An arginine on one strand of a CENP-V/GFA domain-containing protein from Pseudomonadota marks the edge of this binding site. Beside it lies a largely nonpolar surface, bordered by a tyrosine and several charged residues. The binder is a three-helix miniprotein of 65 residues. All the structures and outcomes here are computed, so every verdict on binding is a prediction from a modelled interface, never a measurement.

The target's sequence is: MSEQSFASGGCLCGKVTYTLANEPARMAQCHCDHCRRSTGTGHMSLAFFKKEDVKIEGQTSSYTTTADDGAQLTRHFCPDCGSRLFGTNTSAPAIISIAVGCVDDSSWFKPQVIVYNKKKPVWDCMDESIKMFDEMPPPAPK

The starting binder's sequence is: SREELEAELERRFRLLDEHPDDENAHHYFETSMALAALAEIEGDYERAVEALRRSREVIERKLRQ

The predicted pose of the binder on its target:
């Protein structure tokens, strides 16, 4: 046990845990209907890691959907407490997406993009600088 | 190149914003981010760009039908 991991996390009841050996390659947030319904919140926050960097302990249940282009996304959750933990995608099998809400210390999470902002509930407050940075519009007055 | 990857991601995110009610929306978003992440890890941006372009062409064709 000579190395520290970059981060760790787990479900509410503690039966499923994971360690993340290195930084994520990409980070994003999404307001689409699937994200809102699968979390019960206004958005999903995801960080994308190399599968080799993710070590998962415990048993999960899953739910798989298939897109029109044939890609299958499998969402994993704790069957005992329901926490949404991670996902896999057949289009990029070497990548695991981590639902950031279950990470112990997620202060490193800085999403590069927010998508489906038109589906954002009015009560779901987001960092507007992320969108302005990516789209480079003039700053809003006041 | 990384620049080509970022350009292709921008095109794809624009497409997703234009079709917010698409039942495939989350898959397209998640696939885009996963392929971009893989490109960052492997350093093979060209393969990721080609995969995203092929997927975008299929998606655009289906959205127009």
């Amino acid at each position: 046990m000579s190395e520290q991991s970059f981060a760790s996390g787990g479900c509410l009841c503690g039966k499923v845990t994971y360690t993340l050996a290195n930084e994520p390659a990409r980070m994003a947030q999404c307001h689409c209907d699937h994200c809102r319904r699968s979390t019960g919140t206004g958005h999903m926050s995801l960080a994308f890691f190399k599968k080799e960097d993710v070590k998962i302990e415990g048993q999960t249940s899953s739910y798989t959907t298939t897109a029109d282009d044939g890609a299958q996304l499998t969402r994993h959750f704790c069957p005992d407490c329901g926490s949404r933990l991670f996902g896999t995608n057949t289009s990029a099998p070497a990548i695991i997406s981590i639902a950031v809400g279950c990470v112990d210390d997620s202060s490193w999470f800085k999403p590069q993009v927010i998508v489906y902002n038109k589906k954002k509930p009015v009560w779901d407050c987001m960092d507007e600088s992320i969108k302005m940075f990516d789209e480079m519009p003039p700053p809003a007055p006041k | 190149s990384r620049e080509e990857l970022e350009a292709e991601l921008e095109r794809r995110f624009r497409l997703l914003d234009e079709h917010p009610d698409d039942e495939n929306a989350h898959h397209y978003f998640e696939t885009s981010m996963a392929l971009a992440a893989l490109a960052e890890i492997e350093g093979d941006y060209e393969r990721a760009v080609e995969a995203l372009r092929r997927s975008r062409e299929v998606i655009e064709r289906k959205l127009r039908q």

At the start, the binder's second helix lies across the site, and its E6 and E40 form salt bridges with that arginine, the target's R26. Each variant is made from the working design, meaning the best so far, and is compared with it.

Does S to K at position 55, where the serine in the binder's third helix hydrogen-bonds to the target's D69, enhance predicted affinity? Yes, the model has it enhanced. The lysine makes a salt bridge with D69, and the binder's Y28 gains a hydrogen bond to the target's D68, though a few packing contacts lapse elsewhere. A long, positive side chain probably suits this acidic loop better than a short hydroxyl does. K55 joins the working design.

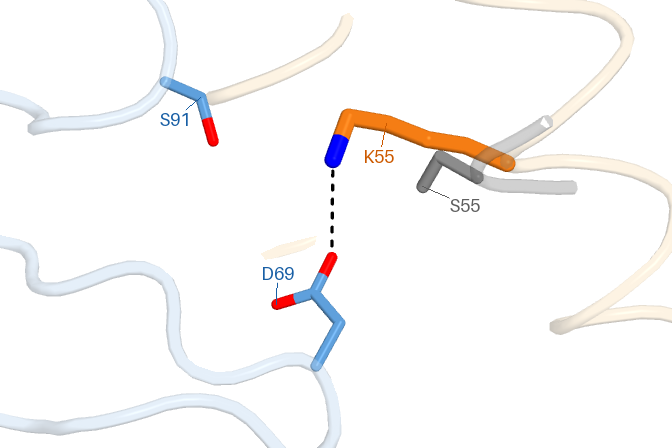
S to K at position 55, with the old side chain in gray, the new one in orange and the target's D69 and S91 in blue. These views use one predicted model apiece and draw its polar contacts as dashes; the text goes by what most predictions agree on, which may be fewer bonds.

With D to N at position 17, where the first-helix aspartate hydrogen-bonds to the backbone of the target's Y116, is the modelled binder stronger or weaker? It is predicted to be stronger. Asparagine keeps that bond, adds bonds to the backbone of the target's M132 and F133, and rests against D134. The likely reason is that an amide can donate hydrogen bonds as well as accept them, and brings no negative charge toward D134. N17 is carried forward.

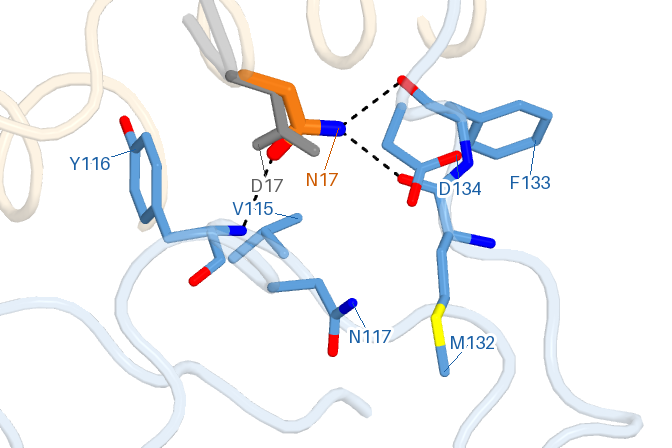
D to N at position 17, with the target's Y116, M132, F133 and D134.

Could E to K at position 23, a loop residue that only grazes the target's H34, cost the binder some grip? No, the predicted grip stays about as before. The lysine finds a salt bridge with the target's D68, while the binder's E30 slips off the target's F48. An ion pair at the rim may be worth little when water competes for both charges. The substitution is set aside.

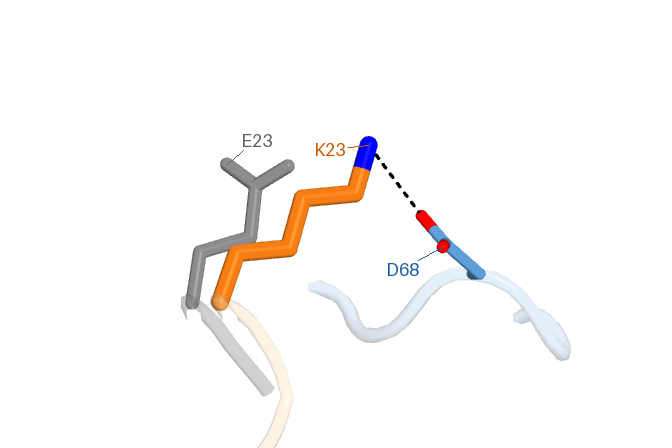
E to K at position 23, with the target's D68.

Is A to R at position 7, a first-helix site with no lasting target contact, likely to make the binder stickier? No, predicted binding is about unchanged. The arginine finds no partner either, which probably explains the result, and the binder's K62 drifts from the target's D68. Alanine stays.

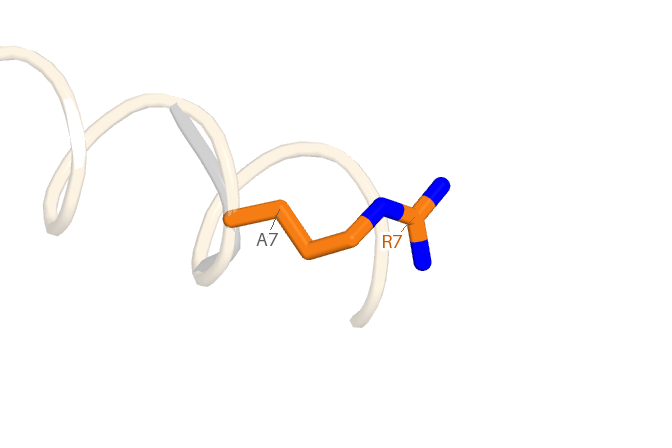
A to R at position 7, with no target residue near enough to be drawn.

What about R to D at position 11, L to F at 15, N to K at 17 and A to Q at 36, all together? The binder's R11 and L15 have no regular partners, N17 bonds to the target's backbone, and A36 lies against its R26. Predicted affinity is greatly diminished. The model cannot place this variant reliably, so there are no new contacts to read. Losing the amide at 17 or crowding R26 could contribute, but no single substitution can be blamed, and none is kept.

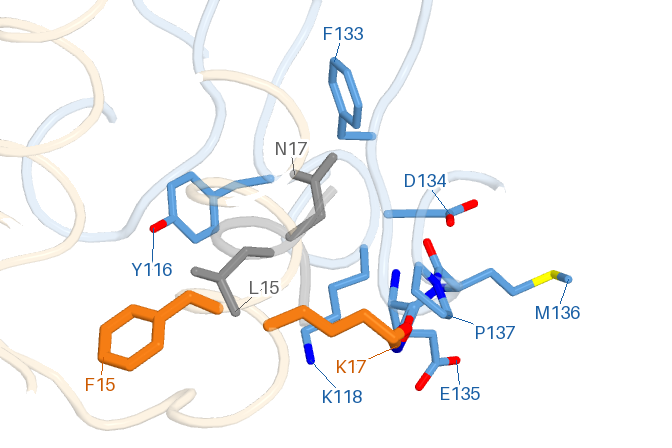
N to K at position 17 and L to F at 15, with target residues including Y116, K118, F133 and D134.

Is the binder stronger or weaker with R to M at position 11, F to N at 13, D to N at 21 and E to M at 40? R11 has no steady partner, F13 sits against the target's V113, V115 and F133, and D21 and E40 pair with its K119 and R26. The prediction is a far weaker binder, with no dependable bound arrangement. Removing an aromatic contact along with the charges behind those salt bridges plausibly leaves too little to hold it, though the separate costs are unknown. The working design stands.

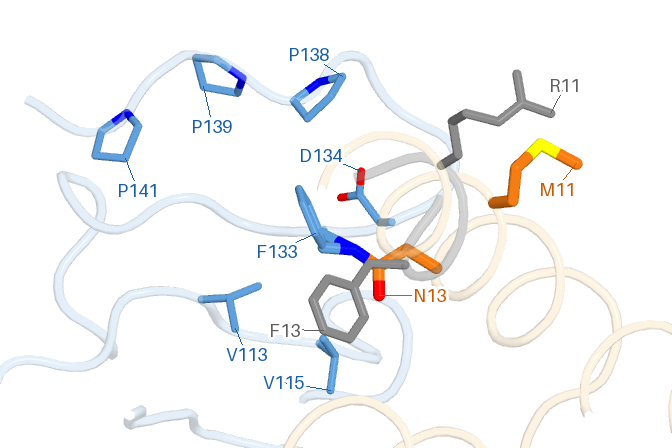
F to N at position 13 and R to M at 11, with target residues including V113, V115 and F133.

Could K to R at position 55, altering the salt-bridge partner of the target's D69, loosen the grip? No, the computed grip is much the same. Arginine preserves the bridge and adds a hydrogen bond to the target's S91, while the binder's E23 ends up near the like-charged D68. Either long, positive side chain seems to serve, and lysine remains.

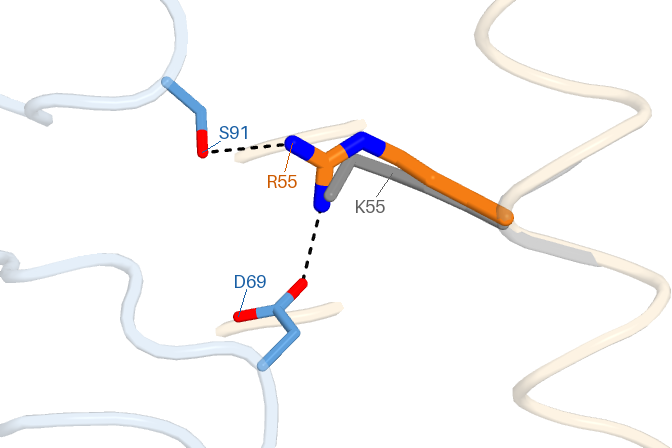
K to R at position 55, with the target's D69 and S91.

Is L to I at position 38, where the second helix meets the target's I95, likely to add stickiness? No, it is expected to change little. Isoleucine still touches I95 and also reaches the target's A92. The two isomers presumably cover this nonpolar spot about equally well, and the working design keeps leucine.

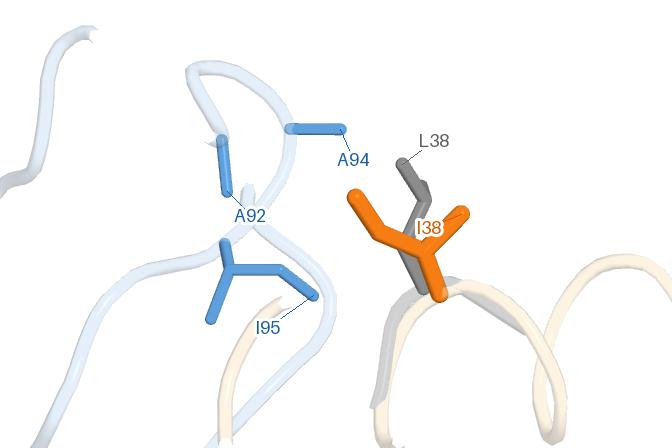
L to I at position 38, with the target's A92, A94 and I95.

Does E to I at position 30, where the second-helix glutamate lies against the target's L46, F48 and L73, improve affinity? No, predicted affinity is comparable. Isoleucine contacts F48 and L73, the binder's F29 takes over L46, and its T31 loses a hydrogen bond to the target's N89. Nonpolar neighbors might seem to call for a nonpolar residue, but the carbon stem of glutamate may already supply enough contact. E30 is retained.

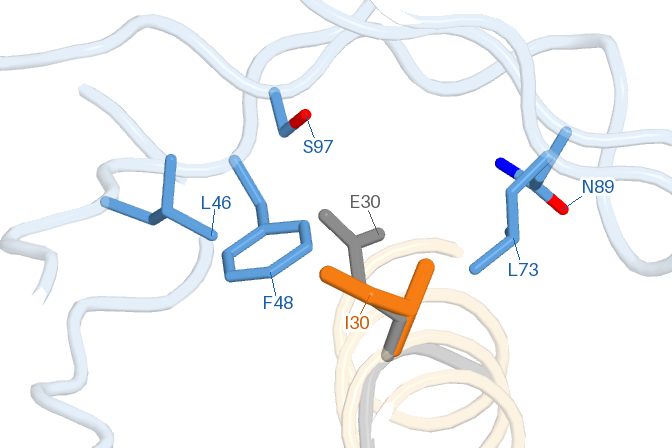
E to I at position 30, with the target's L46, F48, L73, N89 and S97.

Does E to Y at position 40, where the glutamate touches the target's A25 and R26 and forms a salt bridge with R26, give a stronger binder or a weaker one? A weaker one, by prediction. Tyrosine touches the same residues but offers R26 a hydrogen bond in place of the salt bridge. A neutral hydroxyl is probably a poorer match for arginine than a carboxylate, so the glutamate stays.

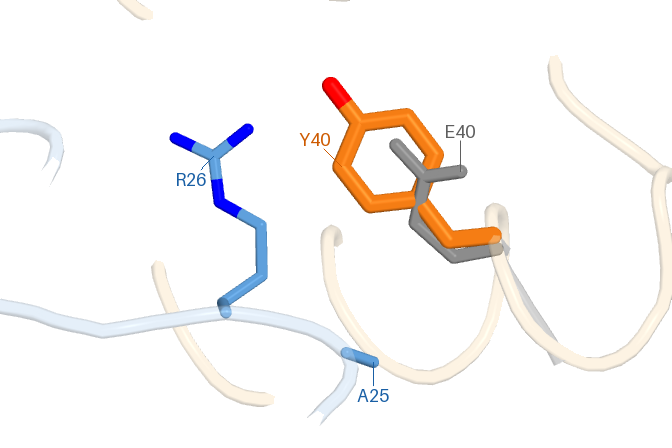
E to Y at position 40, with the target's A25 and R26.

Could E to K at position 30, reversing the charge beside the target's L46, F48 and L73, cost some grip? No, the modelled grip holds about steady. Lysine lies along L46 and L73 but comes near the target's positive R75 and R84. The binder's H26 trades contact with C32 and C35 for a hydrogen bond to T65. With acidic, nonpolar and basic residues faring alike, a stretch of carbon chain appears to matter more here than charge. The working design is unchanged.

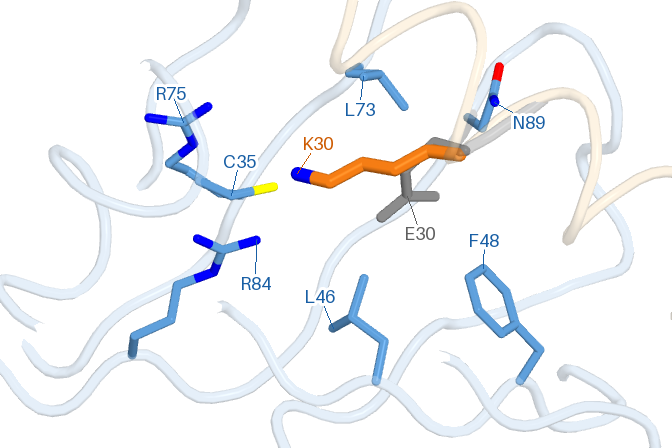
E to K at position 30, with target residues including L46, L73, R75 and R84.

Is the binder likely to be stickier with L to F at position 16, F to Y at 29, A to Y at 34 and I to W at 41? On the target, L16 touches Y116, F29 touches A28, C30, V115 and Y116, A34 meets I95, and I41 meets A25 and K50. No, it is predicted to be far less sticky. The binder's Y34 spreads from F48 and L73 to I95 and hydrogen-bonds to S97 and nearby backbone, while W41 adds I95. But F16 and Y29 both lose the target's Y116, and the binder's R14, N17 and D21 lose contacts with E135, M132 and K119, respectively. The combined bulk may shift the binder out of its seat, although no substitution is isolated. All four are dropped.

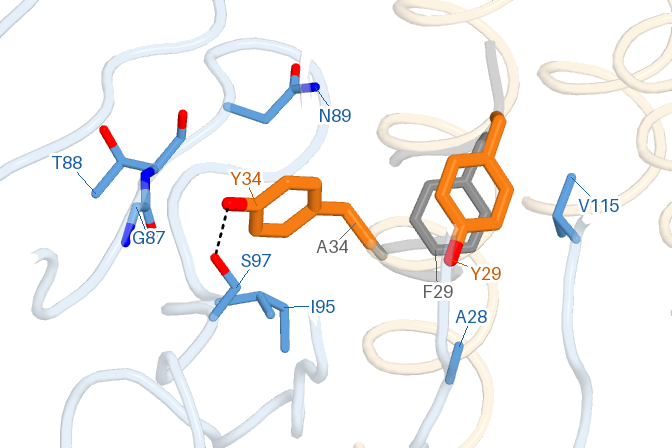
A to Y at position 34 and F to Y at 29, with target residues including A28, N89, I95, S97 and V115.

Does F to Y at position 13, whose ring rests on the target's V113, V115 and F133, raise affinity? No, computed affinity falls sharply. Tyrosine holds only V113, and the binder's R14, D21 and E40 lose packing against the target's F133, K119 and R26. This close, nonpolar patch probably cannot accommodate even an added hydroxyl, a reading consistent with the poor showing of the variant carrying asparagine here. Phenylalanine stays.

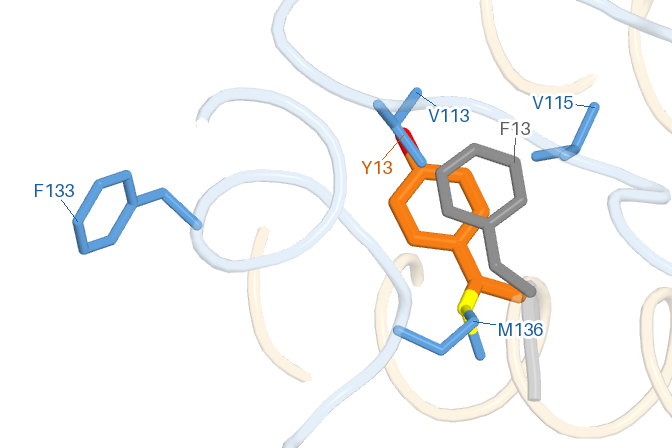
F to Y at position 13, with the target's V113, V115, F133 and M136.

Which way does binding move with R to E at position 12, E to K at 23, F to M at 29 and L to I at 38? R12 has no steady contact, E23 skims the target's H34, F29 lies on its A28, C30, V115 and Y116, and L38 meets its I95. The result is a stronger predicted binder. E12 finds no partner, K23 pairs with D68, M29 keeps C30, V115 and Y116, and I38 stays on I95. The binder's H26 loses C35, and its K55 no longer bridges to D69.

The substitutions at 23 and 38 each made little difference alone, so the flexible methionine, the charge reversal at 12 or the combination may be responsible. The contacts do not settle it. All four enter the working design.

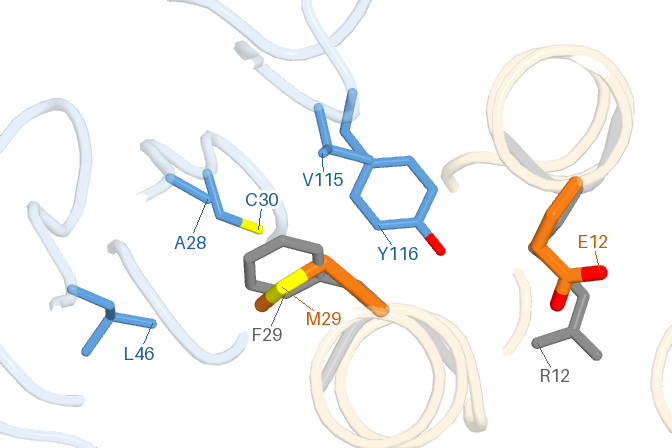
F to M at position 29 and R to E at 12, with the target's A28, C30, L46, V115 and Y116.

Could A to R at position 7, still out of contact with the target, loosen the grip of this updated design? No, the predicted grip is about what it was. Again the arginine engages nothing, apparently being too far away, and it is not adopted.

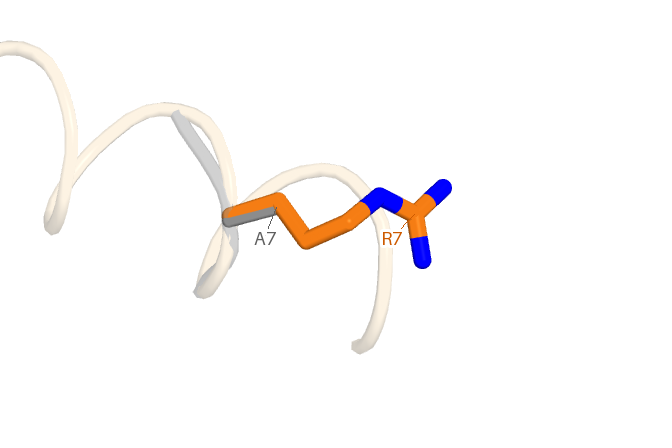
A to R at position 7, where no target residue lies close enough to appear.

Is E to A at position 50, a third-helix site with no regular target partner, likely to make the binder stickier? No, binding is expected to stay about level. Alanine makes no steady contact either, so the position probably contributes little to the interface. Glutamate remains.

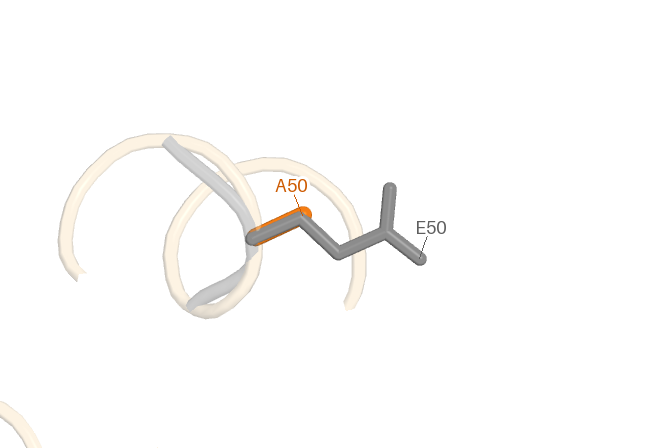
E to A at position 50, with no target residue close enough to be shown.

The best design overall carries E12, N17, K23, M29, I38 and K55. It is predicted to bind far better than the starting design, with a confidently modelled interface.

Its sequence is: SREELEAELEREFRLLNEHPDDKNAHHYMETSMALAAIAEIEGDYERAVEALRRKREVIERKLRQ

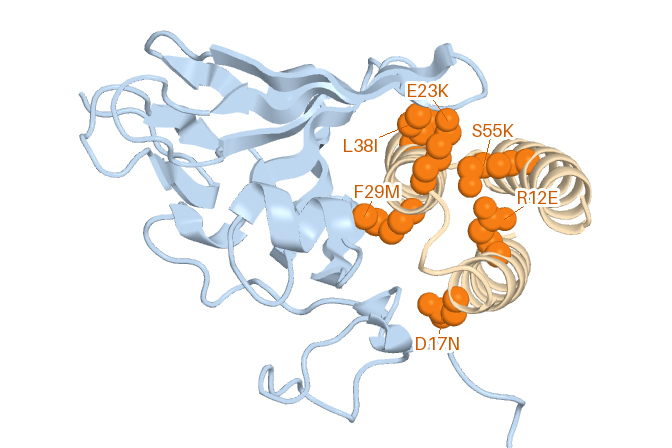
The whole final complex, with the target in pale blue, the binder in pale orange and the side chains that differ from the start as orange spheres.

What, then, does this target want from a binder? The predictions favor phenylalanine at binder position 13 against the target's V113, V115 and F133, asparagine at 17 to bond with the backbone of Y116, M132 and F133, and an acidic residue at 40 facing R26. They also favor long, positive side chains near the acidic D68 and D69, although individual salt bridges there come and go. In the best model, the binder's nonpolar L16, M29, M33, A34, A37, I38 and I41 cover the surface from Y116 across to I95, while E6 and D21 pair with R26 and K119. Most of those are not tested singly.

Position 30 tolerates glutamate, isoleucine or lysine, position 38 takes leucine or isoleucine, and the substitutions at the noncontacting positions 7 and 50 offer no predicted gain. The models argue against a polar group at 13, against giving up the negative charge at 40, and against crowding several larger aromatic side chains into the interface at once.